Engineer: The target is a tetratricopeptide repeat protein from Blattabacterium cuenoti: MNKKKTKVNYLGFLGILSKYPSTKAGNISKYYAGVCYYQLGNYKKSIKMMESFSAKDDILLSSIKYGFIGDAFSQIGNNKEALKNYIKAAEIKENELTTPLYYYKAALLDFYMKRYKHSKYLLKKIEINYPFFLYKKNVEKYLMFIKNKLKISFYEKKPNYSLNFNKIKK

The starting design is a 70-residue minibinder: MNELKKELLKFLKEMLEAMKERYKENPNELYKLIIRYIERAIKSTEKAKGPITEGIFLSVRAKVEALMRI

Folding the sequences together gives this model.
């Protein structure tokens, strides 16, 4: 799928950059360069290009910029920066198109990092404020997983159980 | 200039049809919002006084391409 489009987009990006050196065209071309570096697996250069791109006051570009940086940091295993950028993507220009998606990505990353309280907080925020979010069933599933994790953690702290630890661990 | 307007409209109409097909296969509110966004972008582009600049062209494409990847 993406292999066929990468070559064409890359050549189009280079042509646009060299032909349209104006401040506006040059600025948005940094976004496209960031996308191209990401598709080539060069996540560090992708982040640098996206950071140099100015989304100004555009609602969607602001959100997408930081969401993309979050994705790139996640790819290189820097979960702290990925989380920071997902939260910024969600909150910088709140909107129905991108905000719940980036809260969701942040919540999943929190869940992976075993930060269950913060994961739950973000998931509840989606559930309350964005009830028609595309991944609503997944939000509900993760909230249930977190509820069970907190129960299991409570049982594991009580030392009195020779009896049923193995049943709880599952 | 007029060329960029024509190309932007062609792109937007193609993306609109693609998203309508996705909505038909999997109706949901997010796809509905994306369809509305693209429809508004088409209207805006049609009503633009004067030529579409390179900056506007690339910016509109960037936003719609990102929405199509959701």
């Amino acid at each position: 799928m993406n292999k066929k489009k990468t070559k064409v987009n890359y050549l189009g990006f280079l042509g646009i950059l060299s032909k349209y050196p104006s401040t506006k065209a040059g600025n948005i071309s940094k976004y496209y360069a960031g996308v191209c570096y990401y598709q080539l697996g060069n996540y560090k250069k992708s982040i640098k290009m996206m950071e140099s791109f100015s989304a100004k006051d555009d609602i969607l570009l602001s959100s997408i910029k930081y969401g993309f940086i979050g994705d790139a940091f996640s790819q290189i295993g820097n979960n702290k920066e990925a989380l920071k950028n997902y939260i910024k993507a969600a909150e910088i220009k709140e909107n129905e198109l991108t905000t719940p998606l980036y809260y969701y990505k942040a919540a999943l990353l929190d869940f992976y990092m075993k930060r269950y309280k913060h994961s739950k907080y973000l998931l509840k925020k989606i559930e309350i404020n964005y009830p028609f979010f595309l991944y609503k069933k997944n939000v509900e599933k993760y909230l249930m997983f977190i509820k069970n994790k907190l129960k299991i953690s409570f049982y594991e702290k009580k030392p009195n159980y020779s009896l049923n630890f193995n049943k709880i661990k599952k | 200039m007029n060329e960029l307007k024509k190309e932007l409209l062609k792109f937007l109409k193609e993306m609109l049809e693609a998203m309508k097909e996705r909505y038909k296969e999997n109706p949901n509110e997010l796809y509905k919002l994306i369809i509305r966004y693209i429809e508004r972008a088409i209207k805006s582009t049609e009503k633009a006084k004067g030529p579409i600049t390179e900056g506007i062209f690339l910016s509109v494409r960037a936003k719609v391409e990102a929405l199509m990847r959701i």

Where do they meet?

Analyst: Every structure and effect here is predicted, and none is measured. On binder helix 3, Leu58 and Ala62 lie against target Tyr32, Lys63 pairs with target Asp58, and Ala66 and Leu67 face target Leu60, Ile64 and Leu97. Binder helix 2 runs along the target loops carrying Leu97, Phe132 and Leu134. Each step alters the parent sequence, meaning the best design so far.

Engineer: Binder Leu58 rests on target Ile28 and Tyr32, with a backbone hydrogen bond to the latter. Is binding preserved, improved or reduced following L58V?

Analyst: Greatly reduced, in the prediction, and no reliable bound arrangement emerges. Valine is shorter and less suited to a helix, so it probably cannot fill leucine's place.

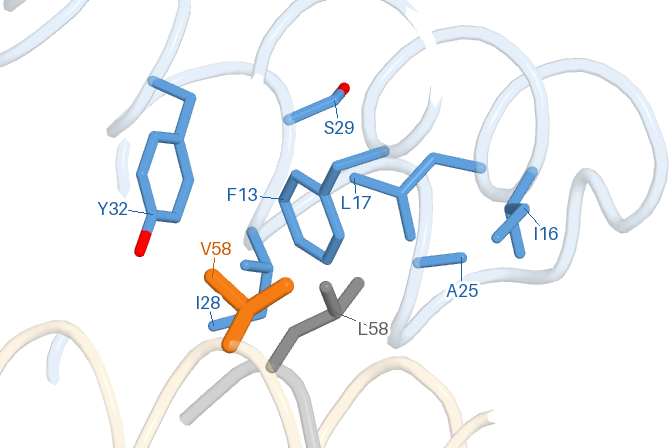
L58V near target Phe13, Ile28 and Tyr32, with the old side chain gray, the new one orange and target residues blue. Throughout, dashed lines are the polar contacts of just the one model drawn; the text counts only contacts that most of the models share.

Engineer: Binder Ala48 sits in a loop without lasting target contact. Before I order A48H, does it hurt binding?

Analyst: No, it is predicted to help, and A48H joins the parent sequence. Histidine makes no lasting contact either, so the contacts leave the gain unexplained.

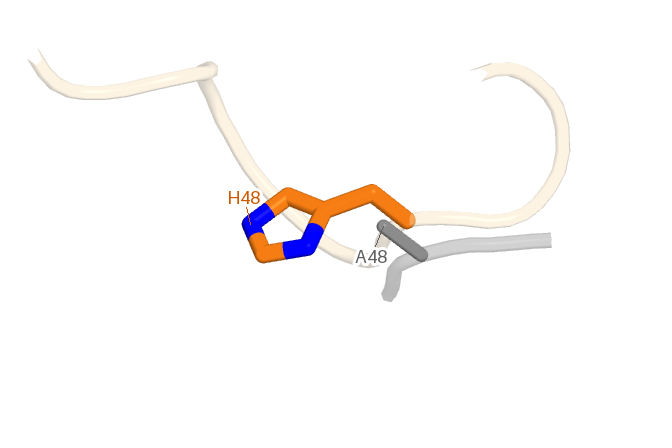
A48H, with no target residue close enough to draw.

Engineer: In this parent, binder Leu67 touches target Leu97. What happens with L67M?

Analyst: Predicted binding deteriorates sharply. Methionine touches target Leu60 and Leu97, while binder Ile70 loses target Leu101. The longer, flexible chain may unsettle the end of helix 3.

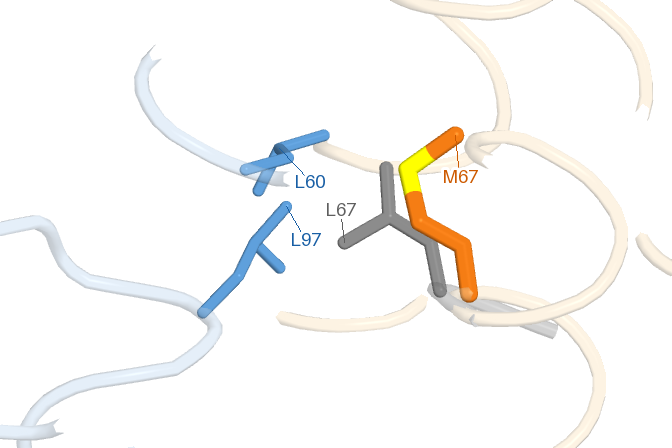
L67M beside target Leu60 and Leu97.

Engineer: Binder Tyr31, in helix 2, leans on target Leu134. Is binding better with Y31H?

Analyst: No, it is modelled as about the same, so tyrosine stays. Histidine only grazes that leucine, suggesting the contact contributes little.

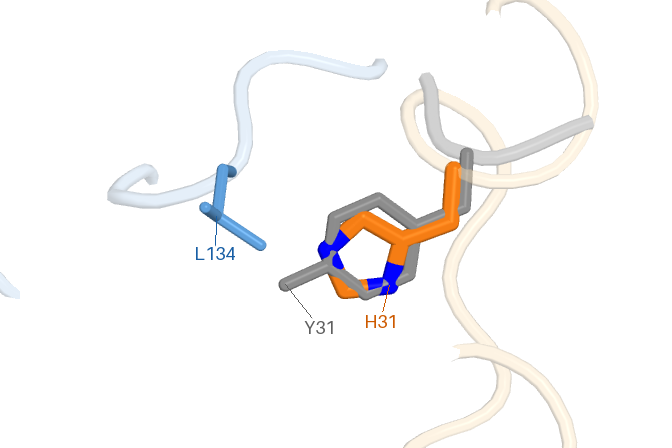
Y31H beside target Leu134.

Engineer: Binder Ile34, also in helix 2, just brushes target Leu97. What is the expected effect of I34L?

Analyst: It is expected to diminish binding. Leucine sits more fully against target Leu97, so added contact alone is no guarantee of a gain.

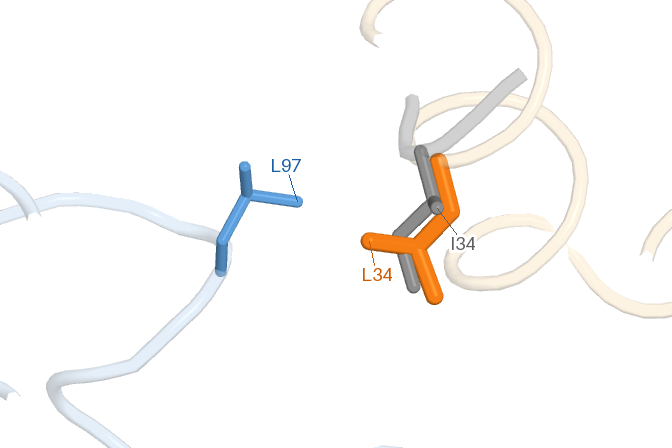
I34L beside target Leu97.

Engineer: At that same lightly touching isoleucine, does I34V preserve, improve or reduce binding?

Analyst: It reduces predicted binding, although valine still brushes target Leu97. Since leucine and valine both lose ground, isoleucine's particular shape may matter for local packing.

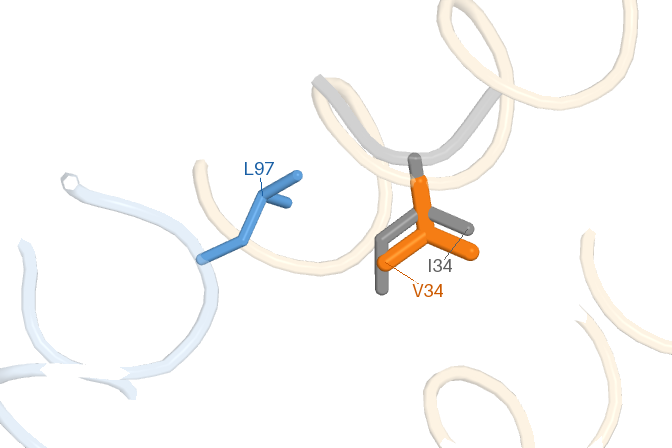
I34V beside target Leu97.

Engineer: Binder Ala62 touches target Tyr31 and Tyr32, with a backbone hydrogen bond to the latter, and binder Leu67 meets target Leu97. Before I order A62V with L67Q, does the pair hurt?

Analyst: Yes, predicted binding suffers badly, and the binder has no dependable placement. Valine may crowd the tyrosines, and glutamine brings a polar group to a greasy patch, but their effects cannot be separated.

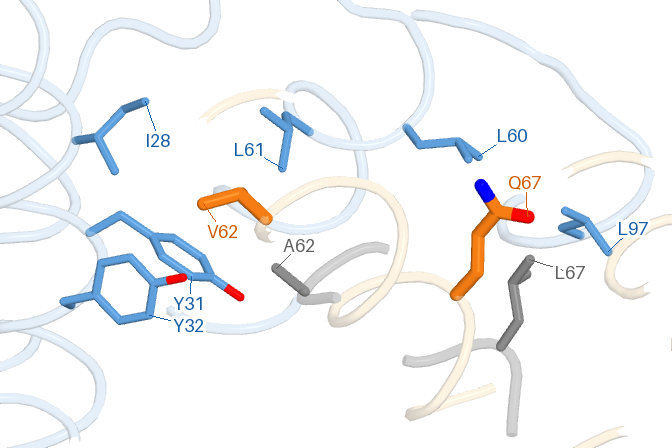
A62V and L67Q near target Tyr31, Tyr32, Leu60 and Leu97.

Engineer: Binder Leu30, in helix 2, lies against target Leu97 and Leu134. What happens when the binder carries L30Q?

Analyst: Predicted binding improves, and L30Q enters the parent sequence. Glutamine hydrogen-bonds to the backbones of both leucines and rests against target Phe133 and Leu134, while binder Tyr37 gains target Leu97. The amide probably satisfies exposed loop backbone groups, which leucine cannot do.

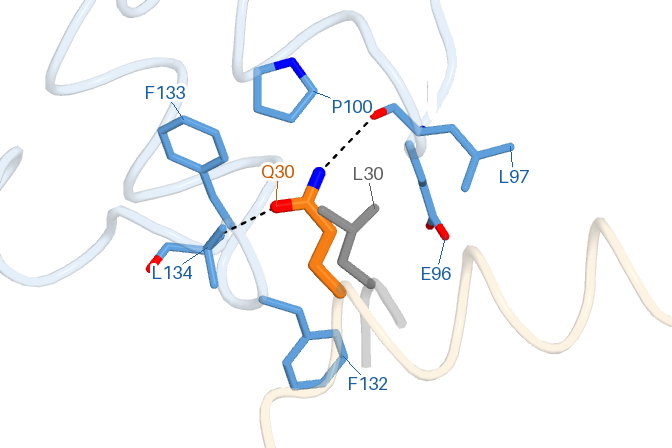
L30Q among target Glu96, Leu97, Phe133 and Leu134.

Engineer: Binder Ala66 touches target Ile64. Does the design bind better with A66N?

Analyst: No, far worse by prediction, with no trustworthy docked structure. Asparagine is a poor helix former, and its polar amide probably suits this hydrophobic surface badly.

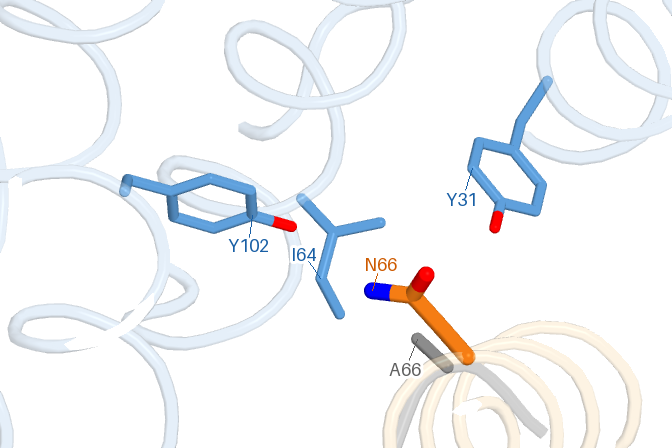
A66N laid onto the earlier design's pose, near target Tyr31, Ile64 and Tyr102.

Engineer: Binder Tyr37, in helix 2, contacts target Leu60 and Leu97. Briefly, what should I expect from Y37F?

Analyst: Essentially no effect on binding is expected, and tyrosine stays. Phenylalanine keeps the same partners, so the hydroxyl seems dispensable.

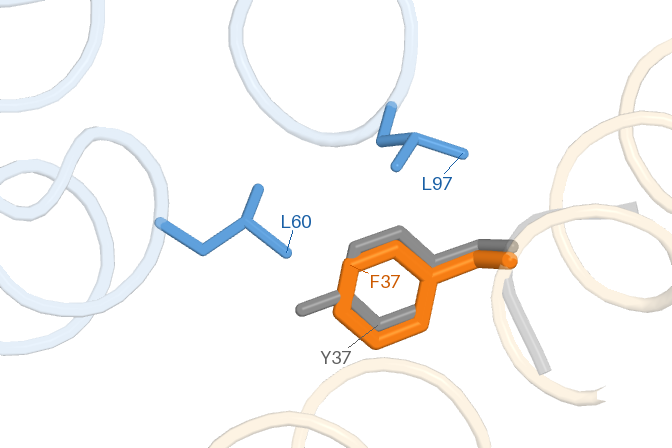
Y37F beside target Leu60 and Leu97.

Engineer: Binder Lys63 forms a salt bridge with target Asp58 and lies along target Leu60 and Leu61. Is binding preserved, improved or reduced following K63Q?

Analyst: Heavily reduced, as modelled. Glutamine keeps the leucine contacts and hydrogen-bonds to the aspartate, but a neutral amide apparently cannot replace the charge pairing.

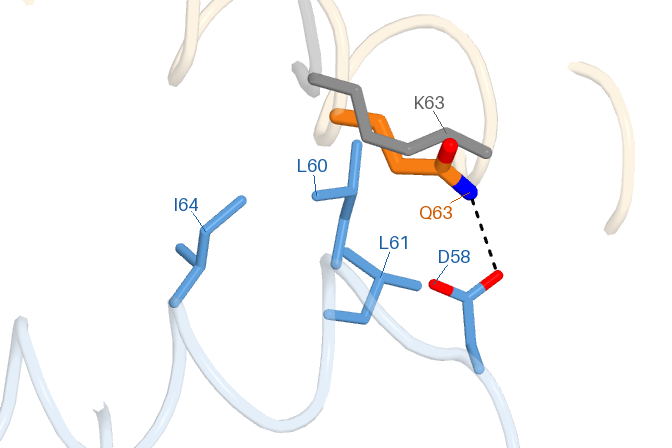
K63Q near target Asp58, Leu60 and Leu61.

Engineer: Binder Glu7, in helix 1, has no persistent target contact. Before E7T goes on the order sheet, does it hurt?

Analyst: No, it is predicted to be essentially neutral, and the parent is unchanged. Threonine finds no regular partner either, which probably explains this, though binder Leu67 picks up target Leu60.

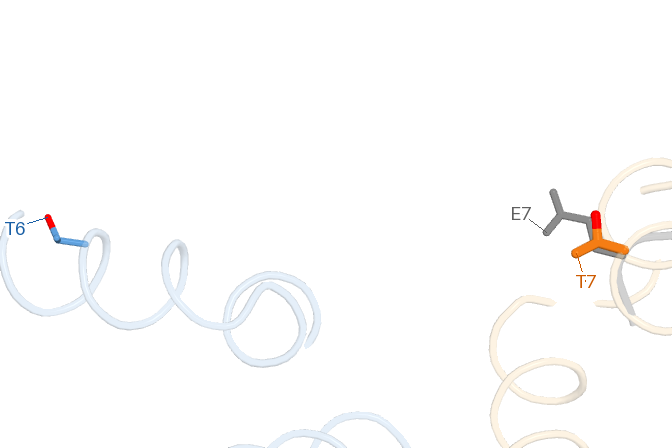
E7T near target Thr6.

Engineer: Binder Gln30 bonds to the target's loop backbone, and binder Lys63 pairs with target Asp58. What happens with Q30V plus K63R?

Analyst: Computed binding deteriorates. Arginine keeps the salt bridge, while valine touches target Phe133 and Leu134 without the hydrogen bonds. Losing those bonds is a plausible cause, but neighbouring contacts also rearrange, and this step isolates neither change.

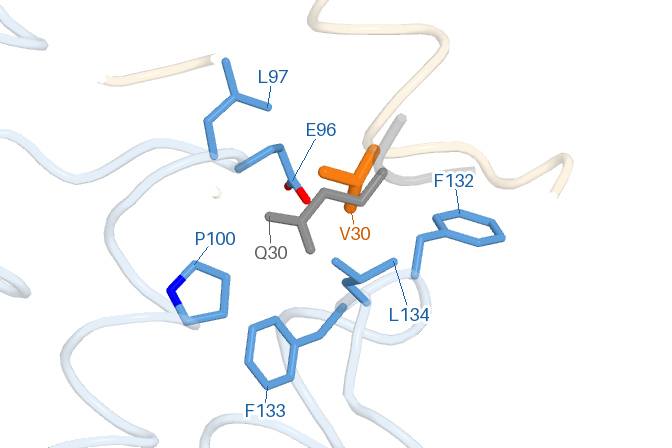
Q30V among target Leu97, Phe133 and Leu134.

Engineer: Binder Tyr37 meets target Leu60 and Leu97, and binder Ala62 meets target Tyr31 and Tyr32. Is binding better with Y37W and A62F?

Analyst: No, it is predicted to be much worse. Phenylalanine extends to target Ile28, Phe53 and Leu61, but tryptophan holds no stable contact, and binder positions 58 and 62 lose their backbone hydrogen bonds to target Tyr32. Either bulky ring might disturb how the helices sit.

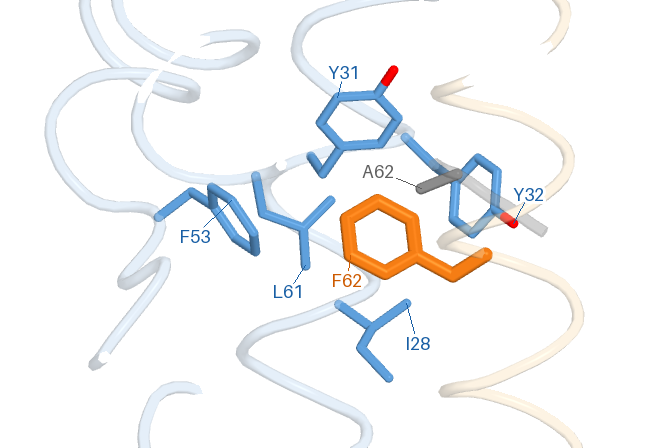
A62F among target Ile28, Tyr31, Tyr32, Phe53 and Leu61.

Engineer: Binder Lys10, in helix 1, has no regular target partner. For my report, what is the expected effect of K10E?

Analyst: No real effect on binding is expected, so lysine stays. Glutamate also lies off the interface, where the charge reversal seems tolerated, although binder Leu58 loses a contact with target Phe13.

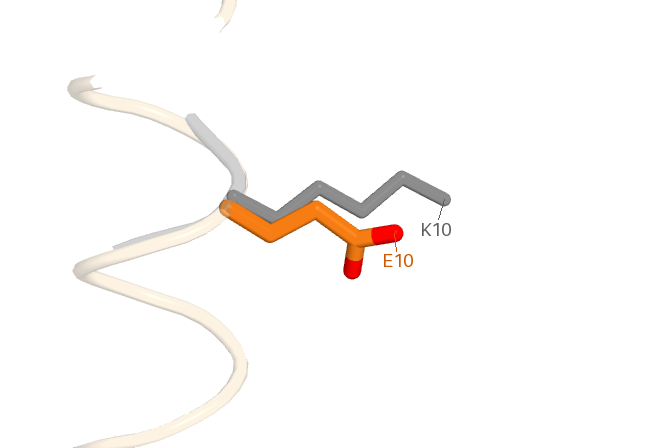
K10E, with no target residue close enough to draw.

Engineer: Binder loop residue Asn28 touches target Leu134, and binder Leu67 touches target Leu97. Do N28D and L67F together preserve, improve or reduce binding?

Analyst: They strongly reduce predicted binding. Aspartate keeps its contact, and phenylalanine meets target Leu60 and Leu97, so the contacts offer no clear explanation. L67M suggests position 67 is sensitive to shape, but the new charge could also contribute.

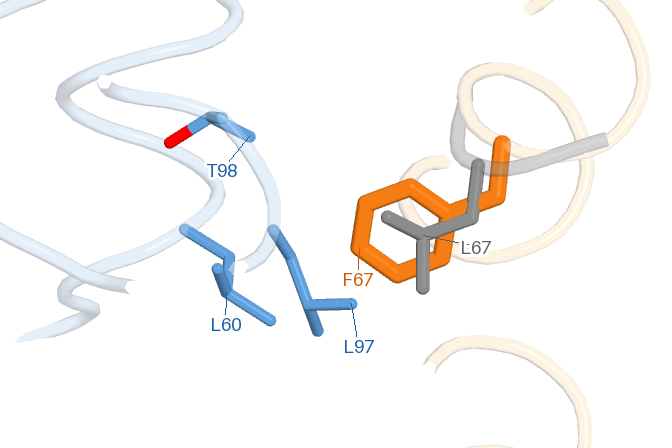
L67F near target Leu60, Leu97 and Thr98.

Engineer: In binder helix 3, Ser59 skims target Ile28 and Leu61, and Ala66 touches target Ile64. Before I order S59T with A66F, does the pair hurt?

Analyst: No, it is predicted to help, and both changes are carried forward. Threonine skims the same residues, while phenylalanine reaches target Leu60, Ile64, Thr98 and Tyr102. Binder Gln30 moves a backbone hydrogen bond from target Leu97 to Glu96, and binder Tyr37 and Leu67 leave target Leu97. The ring plausibly fills a hydrophobic hollow, though neither change is assessed alone.

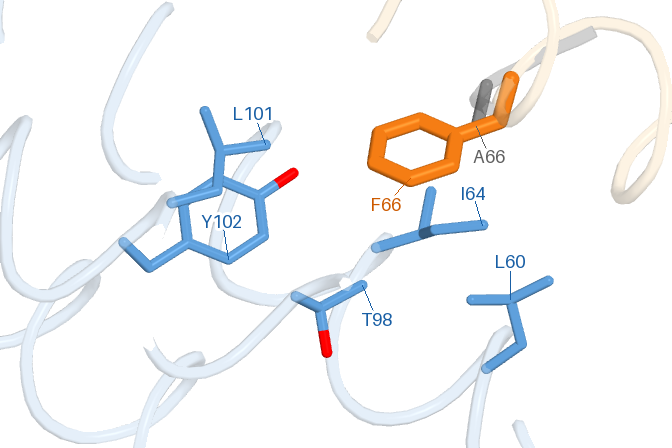
A66F among target Leu60, Ile64, Thr98 and Tyr102.

Engineer: Binder Tyr31 rests on target Leu134, and binder Lys63 pairs with target Asp58. What happens with Y31K and K63Y?

Analyst: Predicted binding deteriorates severely, and the binder shifts position. The new lysine only grazes target Leu134. The new tyrosine touches target Ile16, Leu60 and Leu61 and trades the salt bridge for a hydrogen bond. Given Y31H and K63Q, the lost charge pair is the likelier cause, though this step cannot establish it.

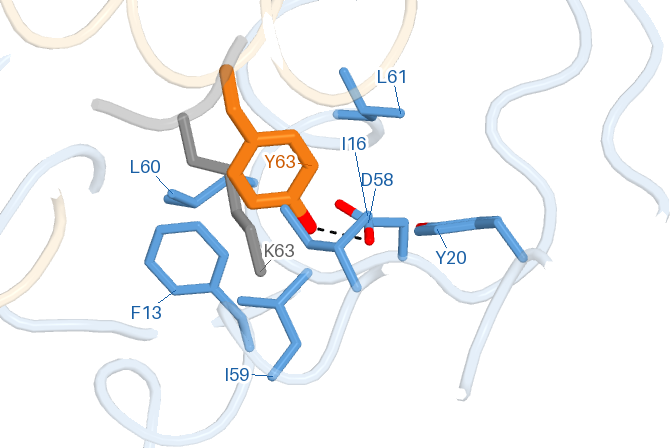
K63Y near target Ile16, Asp58, Leu60 and Leu61.

Engineer: Which design is best overall?

Analyst: The one carrying L30Q, A48H, S59T and A66F, which has a confidently modelled interface and is predicted to bind far better than the start: MNELKKELLKFLKEMLEAMKERYKENPNEQYKLIIRYIERAIKSTEKHKGPITEGIFLTVRAKVEFLMRI

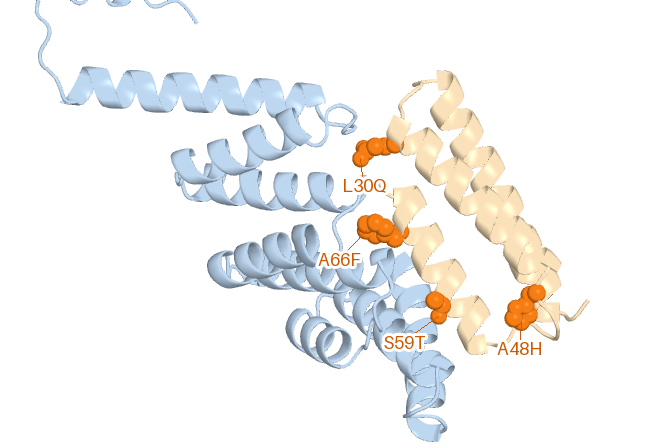
The final complex, with the target pale blue, the binder pale orange and side chains that differ from the start as orange spheres.

Engineer: What does this target want from a binder?

Analyst: On binder helix 3, the predictions favor leucine at 58 against target Phe13, Ile28 and Tyr32, a positive lysine at 63 for target Asp58, and leucine at 67. They also favor a small alanine at 62 and phenylalanine at 66 alongside threonine at 59, although that evidence comes from paired changes.

On helix 2, they favor glutamine at 30, to hydrogen-bond with the target's loop backbone, and isoleucine at 34. Histidine at loop position 48 is favored for reasons that remain unclear. Binder positions 31 and 37 tolerate histidine and phenylalanine respectively, and 7 and 10 appear permissive.

The predictions argue against shortening binder Leu58, neutralizing Lys63, putting a polar asparagine at 66, or swapping Ile34 or Leu67 even for similar hydrophobic residues. Less certainly, they discourage extra bulk at 37 and 62.